# Variants of a minibinder against a Bacillales M10 metallopeptidase

The target is a peptidase M10 metallopeptidase domain-containing protein from Bacillales.

Target sequence, possibly one domain of the protein: MQVSLHDRHPRTRIPSGNYINAQMWYSKNADTGGTGHTRITQYMREAESIFLSCDRSFSIRNVWAYPSGEDSYATLDTRLIAENIDVNDLSQDVFNVFDTIKRNFAEINVLVCFVEGRFFIKNGNPSNVVARAEPLGDDNYIVLISEKAEPLLLAHELGHVLNFSNQSGRADDPDPFPNDPDHNANRDNLMFPTPTGTNITPQQCNQFFNSKIIL

Starting binder sequence: EPVVKAFNHEALMSLEQLQADLKAFQDELKNDRDLMTPEEVAEVERRIAQIKQMIASVKAELAAQ

Folding the sequences together gives this model.
């Protein structure tokens, strides 16, 4: 299925500091009430603020400028509903969305898709998953955010993205659970599996800011 | 050829958060039903059913550990 895009899509300015090339998108019907611009801005600015605690920074660049002249977002024509998406068996519709966008904006490394619904499926069953990052190869990632995800969860999923190594195929946290290497064991840490805090350790900061997608 | 995913790149709501969410919707029906349309009541009831199912699933998963 081809994603519906508006006419020509001017690219936003390249930031003067470090940045990642991203794009925020809503799947069809996910922007109920017309407040999606505010939500996207809050999530982006909160994520930038959280990583600033590392005494280093990057901007999240939305590559495509929406015609309104504000922080850009787009509504995808494809309807994605969290309760119909298995995070361990992503549907072809999810991959088709990414492929269509990548063909139009080759520089995007991270597609962030806000989907309709609250809870994702995991291994064929209802689950308490509210956000997911999926590595797609070649420094490409898709992030899925449900209606229930709090703003800090964009930063959490970006933490997985920034930790990901193409060489190892892993996104190991420096201080993990024994059987969950991707998550930090400290309850106050951004990378805790059910995160409510935003603490980032010096070791995590070093690892995040070594990511190839921070330009 | 299938690639075994050796990663868990996701965020979860805790059981405590789910239970608080359930209570909030149940309180809405208890306290505000007379101020809601039938459609609004049905939507809150759907969310309650969803959360109850989720809580049961999380509890079952925890018990299997």
């Amino acid at each position: 299925m081809q994603v519906s895009l508006h006419d020509r899509h001017p690219r936003t300015r390249i930031p003067s500091g470090n940045y990642i090339n991203a794009q925020m998108w809503y799947s069809k019907n996910a922007d109920t009430g017309g407040t999606g611009h505010t939500r996207i801005t809050q999530y982006m600015r909160e994520a930038e603020s959280i990583f600033l605690s590392c005494d280093r920074s990057f901007s999240i660049r939305n590559v495509w400028a929406y015609p309104s002249g504000e922080d850009s977002y787009a509504t995808l024509d494809t309807r994605l509903i969290a309760e119909n998406i298995d995070v361990n068996d992503l549907s072809q519709d999810v991959f088709n969305v990414f492929d269509t966008i990548k063909r139009n904006f080759a520089e995007i490394n991270v597609l962030v898709c806000f989907v309709e619904g609250r809870f994702f499926i995991k291994n064929g069953n209802p689950s308490n998953v509210v956000a997911r990052a999926e590595p797609l190869g070649d420094d490409n990632y898709i992030v899925l955010i449900s209606e229930k995800a709090e703003p800090l969860l964009l930063a959490h999923e970006l933490g997985h993205v920034l930790n990901f190594s193409n060489q190892s195929g892993r996104a190991d946290d420096p201080d993990p659970f024994p059987n969950d290497p991707d998550h930090n064991a400290n309850r106050d840490n951004l990378m805790f599996p059910t995160p409510t805090g935003t603490n980032i350790t010096p070791q995590q900061c070093n690892q995040f800011f070594n990511s190839k997608i921070i330009l | 050829e299938p690639v075994v995913k050796a990663f868990n790149h996701e965020a979860l709501m805790s059981l405590e958060q789910l239970q608080a969410d359930l209570k909030a919707f149940q309180d809405e029906l208890k306290n505000d039903r007379d101020l809601m349309t039938p459609e609004e009541v049905a939507e809150v009831e759907r969310r309650i059913a969803q959360i109850k199912q989720m809580i049961a699933s999380v509890k079952a998963e925890l018990a299997a550990q």

All structures and outcomes here are computational predictions, not laboratory measurements.

## The binder strand and its flanking loops

The first variant changes binder Ala11 to Met and Ser57 to Asn. Ala11, in the strand, forms backbone hydrogen bonds with target Val130, Ala131 and Glu157 and rests against Leu153 and His156. Ser57, in helix 2, grazes target Pro126. Predicted affinity decreases sharply, and the starting design remains the parent sequence. No reliable pose emerges, but methionine may be too long for alanine's site.

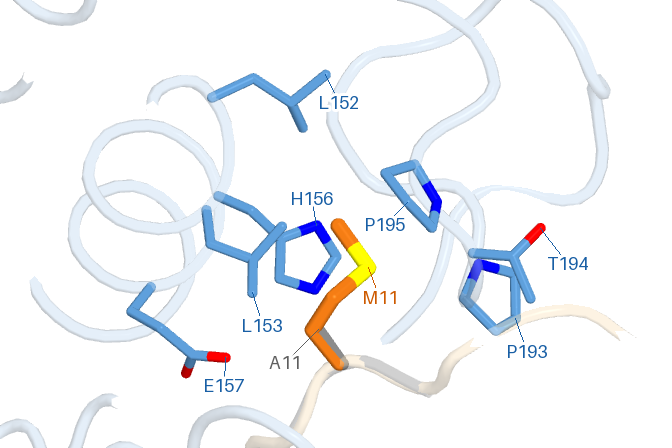
Binder Ala11 to Met, with the old side chain gray, the new one orange, and target residues including Leu153, His156 and Glu157 blue. In every panel, a dashed line is a polar contact in that particular model; some don't hold up in repeat predictions, and the text doesn't count them.

The next variant combines Glu10 to Pro with Ala11 to Phe. Binder Glu10 forms salt bridges with target Lys122 and Arg132, while its backbone bonds to target His156, His160 and His183. The pair is predicted to be strongly deleterious. The binding mode is uncertain, and lost charge, a constrained backbone or added bulk could each contribute.

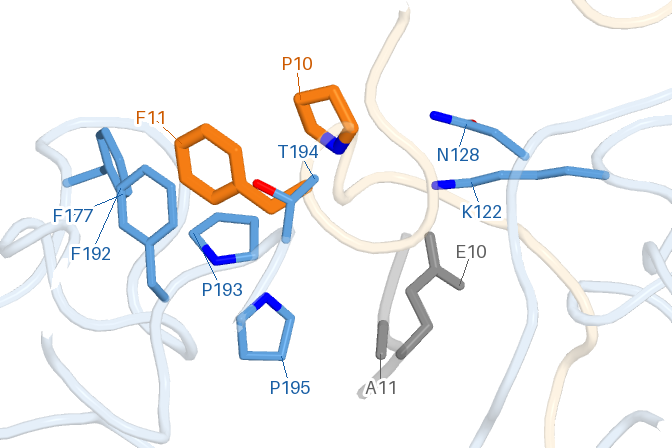
Binder Glu10 to Pro and Ala11 to Phe, overlaid on the parent pose near target Lys122, Phe192 and Pro193.

Binder His9 to Gly is paired with Met54 to Ile. His9, just before the strand, contacts target Ala133, Pro135, His160, Phe164, Ala171 and Asp182. Met54, in helix 2, lies against target Phe119 and Pro126 through Asn128. Predicted affinity increases greatly, and this variant becomes the parent sequence. Gly9 retains only the backbone bond to target Ala133, but binder Phe7 gains contact with target Ala133, His160 and Ala171. Ile54 keeps methionine's partners. Glycine may let the phenyl ring settle onto the target, although neither edit is tested alone.

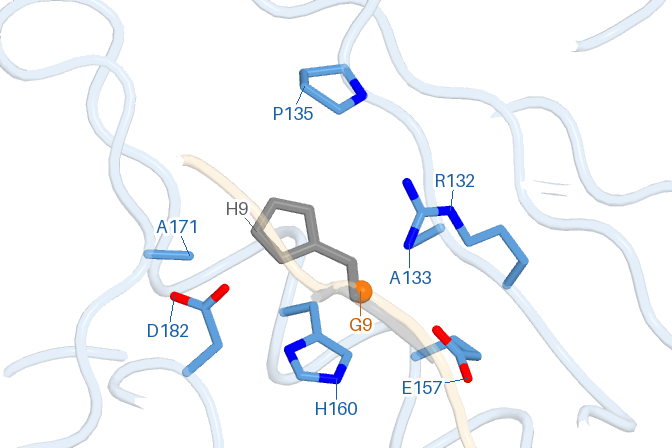
Binder His9 to Gly beside target Ala133, Pro135, His160 and Ala171.

Another variant carries Phe7 to Met and Gln17 to Asn. Binder Phe7 covers target Ala133, Pro135, His160, Phe164 and Ala171, whereas Gln17, in helix 1, only brushes target Thr196. The edits are predicted to be neutral and are not retained. Met7 covers the same patch plus target Glu134, and Asn17 has no stable contact, suggesting that a flexible hydrophobic chain can replace the ring.

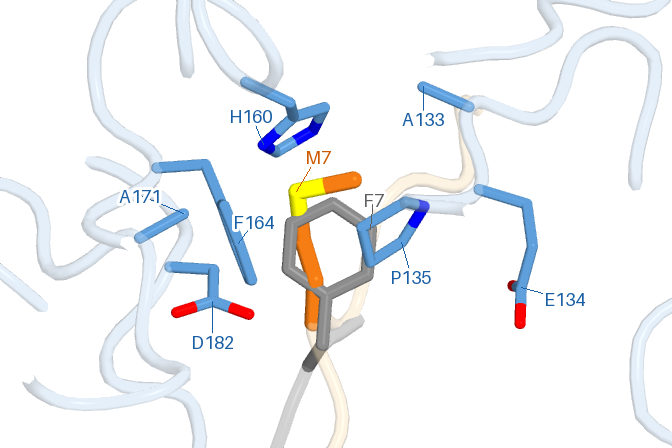
Binder Phe7 to Met among target Pro135, His160, Phe164 and Ala171.

Ala11 to Phe returns, now with Ser14 to Glu. Binder Ala11 faces target Leu153 and His156, and Ser14, just after the strand, touches target Thr194. A large decrease in predicted affinity follows. Phe11 keeps the backbone bonds and adds contacts that include target Leu152 and Pro195, while Glu14 still meets target Thr194. The added contacts may reflect crowding, though the new charge could also matter.

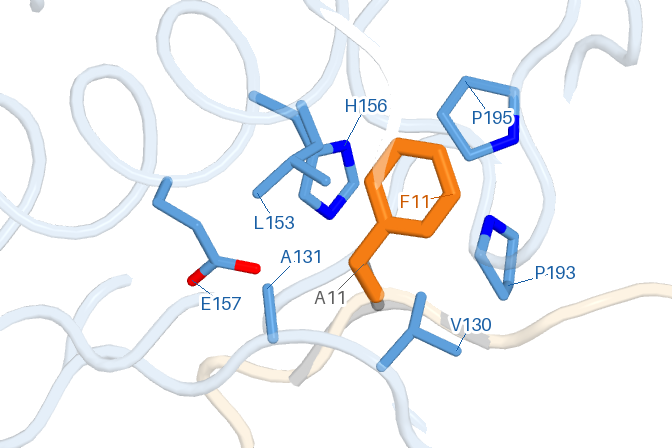
Binder Ala11 to Phe among target Val130, Leu153, His156 and Pro195.

Binder Lys5 to Glu accompanies Leu12 to Val. Lys5, in the N-terminal loop, lies near the like-charged target Lys122. Leu12, in the strand, contacts target Asn128, Val129 and Pro193. Predicted affinity is essentially unchanged, and the parent sequence stands. Glu5 touches target Pro181. Val12 keeps the contacts with target Asn128 and Val129 and a backbone bond to Pro193, which may be enough at this position.

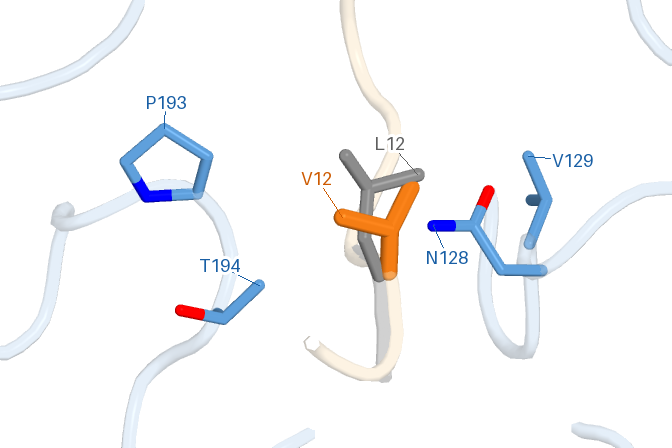
Binder Leu12 to Val beside target Asn128, Val129 and Pro193.

The next edits are Val4 to Gln and Ser14 to Thr. Binder Val4 rests on target Asn179 and Pro181, and Ser14 on target Thr194. Together they are predicted to be deleterious. Gln4 only skims target Asn179, and although Thr14 keeps its partner, binder Leu12 shifts its packing from target Pro193 to Thr194. Either disturbance could account for the decrease.

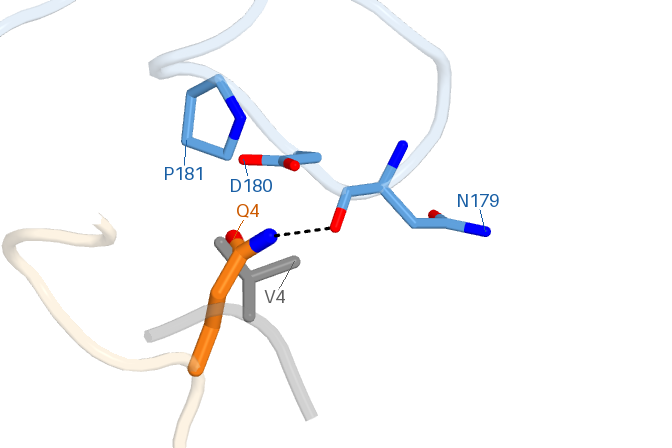
Binder Val4 to Gln near target Asn179, Asp180 and Pro181.

## The helices and the N-terminal segment

Binder Ala11 to Asn is combined with Ile54 to Trp. Ala11 sits against target Leu153 and His156, and Ile54 against target Phe119 and Pro126 through Asn128. Predicted affinity decreases steeply. The binder cannot be placed reliably, so burial of a polar amide and crowding by tryptophan are only possible explanations.

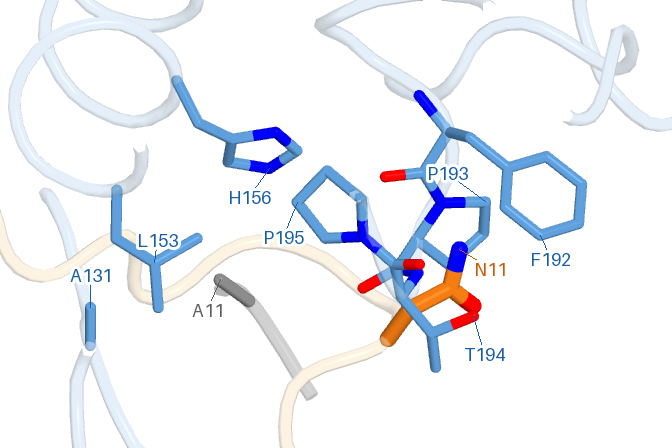
Binder Ala11 to Asn, overlaid on the parent pose near target Ala131, Leu153 and His156.

Two acidic residues enter with Asn8 to Glu and Val58 to Glu. Binder Asn8 hydrogen-bonds to target Asp180 and contacts Asp182, while Val58, in helix 2, touches target Asn128. The variant is predicted to be deleterious. Glu8 keeps only a backbone bond to target Asp182, and Glu58 scarcely reaches target Asn128. Repulsion from the aspartates and lost helix packing are both plausible causes.

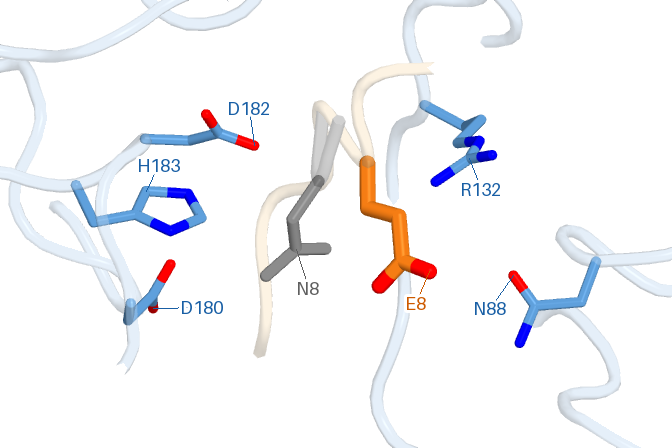
Binder Asn8 to Glu near target Asp180, Asp182 and His183.

Phe25 to Leu, in helix 1, comes with Ile51 to Thr, in helix 2. Binder Phe25 lies against target Arg118, and Ile51 makes marginal contact with target Arg118 and Phe119. The pair is predicted to be beneficial, and both edits enter the parent sequence. Leu25 hardly touches target Arg118, but binder Thr51 and Gln50 now hydrogen-bond to it. Polar partners may suit this arginine better than nonpolar packing, though the two edits cannot be separated.

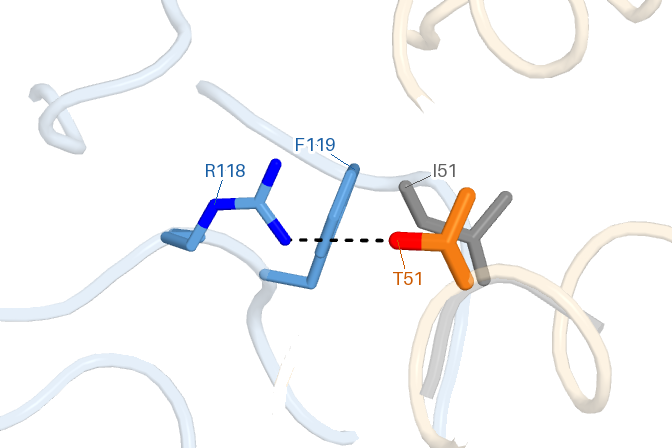
Binder Ile51 to Thr beside target Arg118 and Phe119.

In the N-terminal loop, Lys5 to Ile joins Phe7 to Glu. Binder Lys5 now touches target Asn88 near Arg132, and Phe7 covers the patch around target Pro135 and Phe164. Predicted affinity stays about level, and neither edit is kept. Ile5 makes little contact, while Glu7 leaves the patch for target Lys122. New backbone bonds from binder Asn8 to target Arg132 and from Gly9 to target Asp182 suggest that the loop compensates by rearranging.

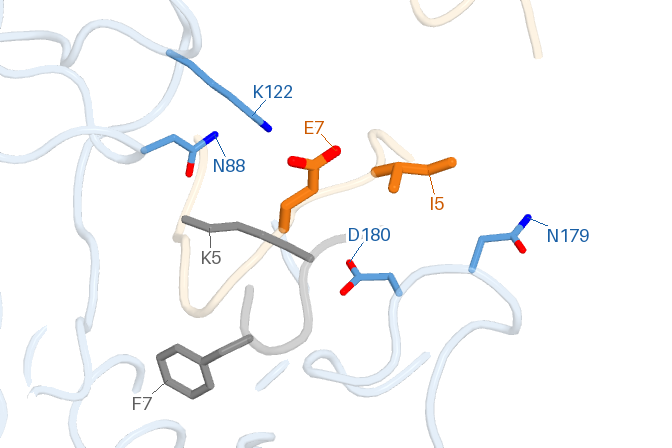
Binder Phe7 to Glu and Lys5 to Ile, with the parent overlaid on the new pose, near target Asn88, Lys122, Asn179 and Asp180.

Binder Ala6 to Tyr is tested with Thr51 to Lys. Ala6 lightly contacts target Gly169, Arg170 and Asp182, and Thr51 bonds to target Arg118. Predicted affinity decreases. Tyr6 gains packing against target Pro181 and Asp182, but Lys51 brings positive charge close to target Arg118 and Lys148, and binder Asp21 loses its salt bridge to that arginine. Charge repulsion is a likely contributor.

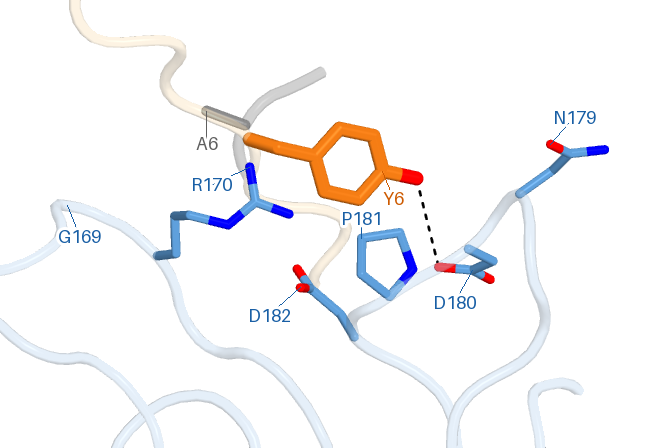
Binder Ala6 to Tyr near target Gly169, Arg170, Pro181 and Asp182.

Ala6 to Gly removes the same lightly engaged methyl group, while Arg46 to Lys alters a binder helix 2 residue with no persistent target contact. The predicted effect is neutral, leaving the parent sequence in place. Gly6 just brushes target Asp182 and Lys46 remains unengaged, consistent with minor roles for both original side chains.

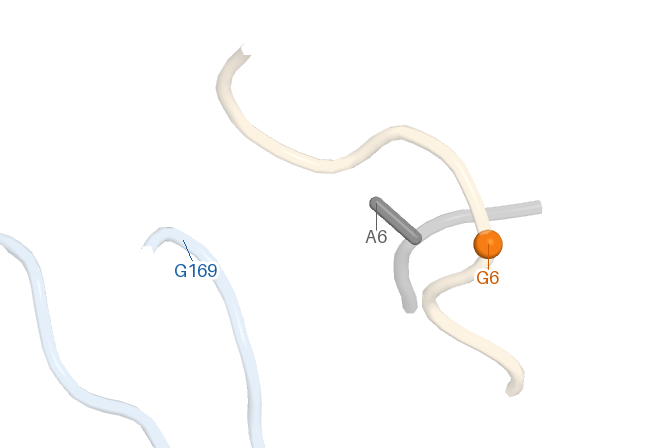
Binder Ala6 to Gly near target Gly169.

## The strand, adjoining loops and helix 1

Glu10 to Leu is paired with Leu25 to Trp. Binder Glu10 forms a salt bridge with target Lys122 and touches Val129, while Leu25 grazes target Arg118. These edits are predicted to be deleterious. Leu10 contacts target Val87, Val129 and Arg132 but cannot form the salt bridge. Trp25 adds no firm contact, and binder Thr51 loses its bond to target Arg118. Either lost polar interaction may be responsible.

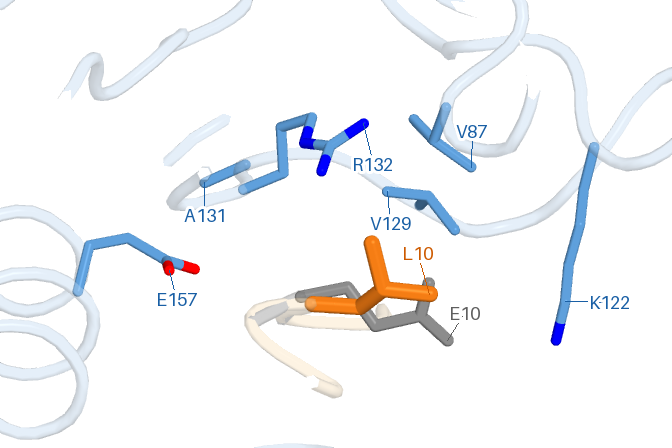
Binder Glu10 to Leu among target Val87, Lys122, Val129 and Arg132.

Leu25 to Trp appears again with Asn8 to Lys, which replaces the binder's hydrogen-bond partner for target Asp180. Predicted affinity decreases. Despite the nearby acidic residues, Lys8 forms no salt bridge and keeps only the backbone bond to target Asp182. Binder Thr51 again loses its bond to target Arg118, suggesting that a bulky residue 25 disturbs that site.

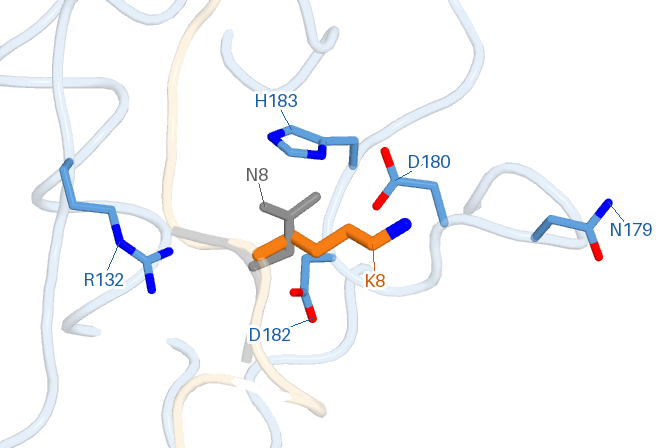
Binder Asn8 to Lys near target Arg132, Asp180 and Asp182.

Binder Asn8 to Tyr and Ala11 to Trp replace the residues facing target Asp180 and Leu153, respectively. The combination is predicted to be highly deleterious. Tyr8 leaves the aspartates for target Arg132. Trp11 preserves the backbone bonds and reaches target Leu152 and Pro195, much as Phe11 does, so crowding may compound the loss of the loop's hydrogen bonds.

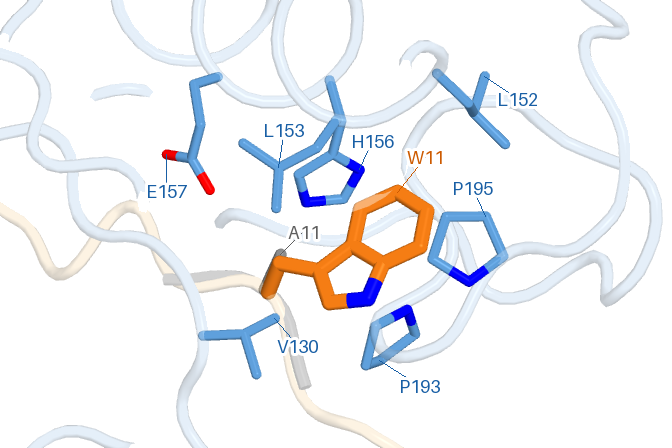
Binder Ala11 to Trp among target Leu152, Leu153, His156 and Pro195.

Glu10 to Phe and Ser14 to Tyr put aromatic rings where the binder meets target Lys122 and Thr194, respectively. Predicted affinity decreases markedly. With no dependable pose, contacts cannot explain the result, although phenylalanine cannot supply glutamate's salt bridge.

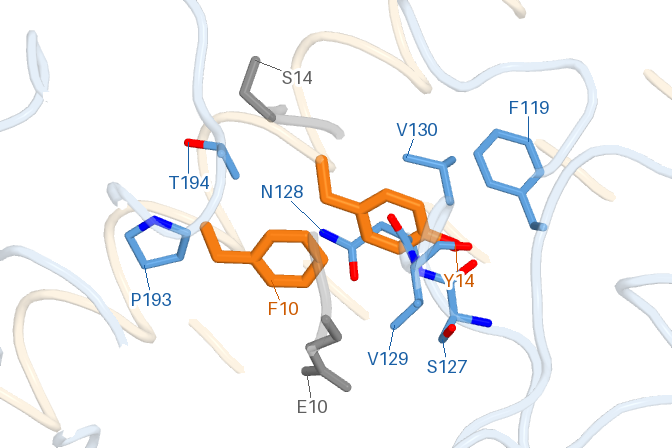
Binder Glu10 to Phe and Ser14 to Tyr, overlaid on the parent pose near target Asn128, Val129 and Thr194.

Within the strand, Glu10 to Pro is combined with Leu12 to Gln. Binder Glu10 pairs with target Lys122, and Leu12 lies against target Asn128, Val129 and Thr194. The variant is predicted to be deleterious. Pro10 touches only target Val129, and the bonds from binder Asn8 to target Asp180 and from Gly9 to target Ala133 disappear. Gln12 gains a hydrogen bond to target Lys122, apparently too little to offset these losses.

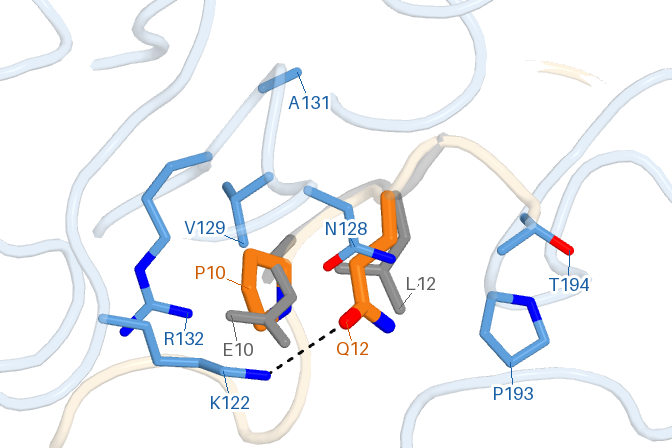
Binder Leu12 to Gln and Glu10 to Pro near target Lys122, Asn128, Val129 and Pro193.

## The whole interface

The best-ranked design carries His9 to Gly, Phe25 to Leu, Ile51 to Thr and Met54 to Ile. Its predicted affinity is far higher than that of the starting design, and its interface is modelled with confidence.

Final binder sequence: EPVVKAFNGEALMSLEQLQADLKALQDELKNDRDLMTPEEVAEVERRIAQTKQIIASVKAELAAQ

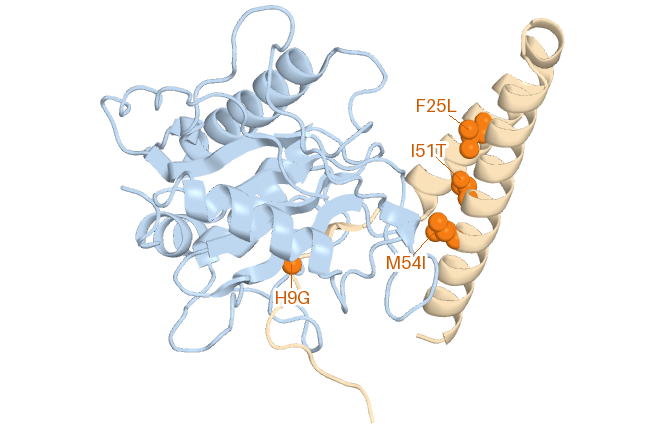
The final complex, with the target pale blue, the binder pale orange and side chains that differ from the start as orange spheres.

The predictions favor a binder whose residues 9 to 13 form backbone hydrogen bonds with target Asn128, Val130, Ala131, Ala133 and Pro193. The clearest preference is for a small alanine at position 11: every variant with Met, Phe, Asn or Trp there fares far worse, although each carries a second edit. Around it, the favored residues are Asn8 for target Asp180, a compact Gly9, Glu10 for target Lys122, Leu or Val at 12, and a small Ser14. Phe or Met at 7 covers the patch around target Phe164, though a rearranged loop can do without that contact.

Beyond the strand, binder Met13, Leu18 and Ile54 supply hydrophobic packing against target Phe119, while Asp21, Gln50 and Thr51 offer acidic or neutral polar partners to target Arg118. Of these, only positions 51 and 54 are varied. Within the limits of paired edits, the predictions argue against enlarging position 11, replacing Asn8 or Glu10, and placing tryptophan at 25 or positive charge at 51.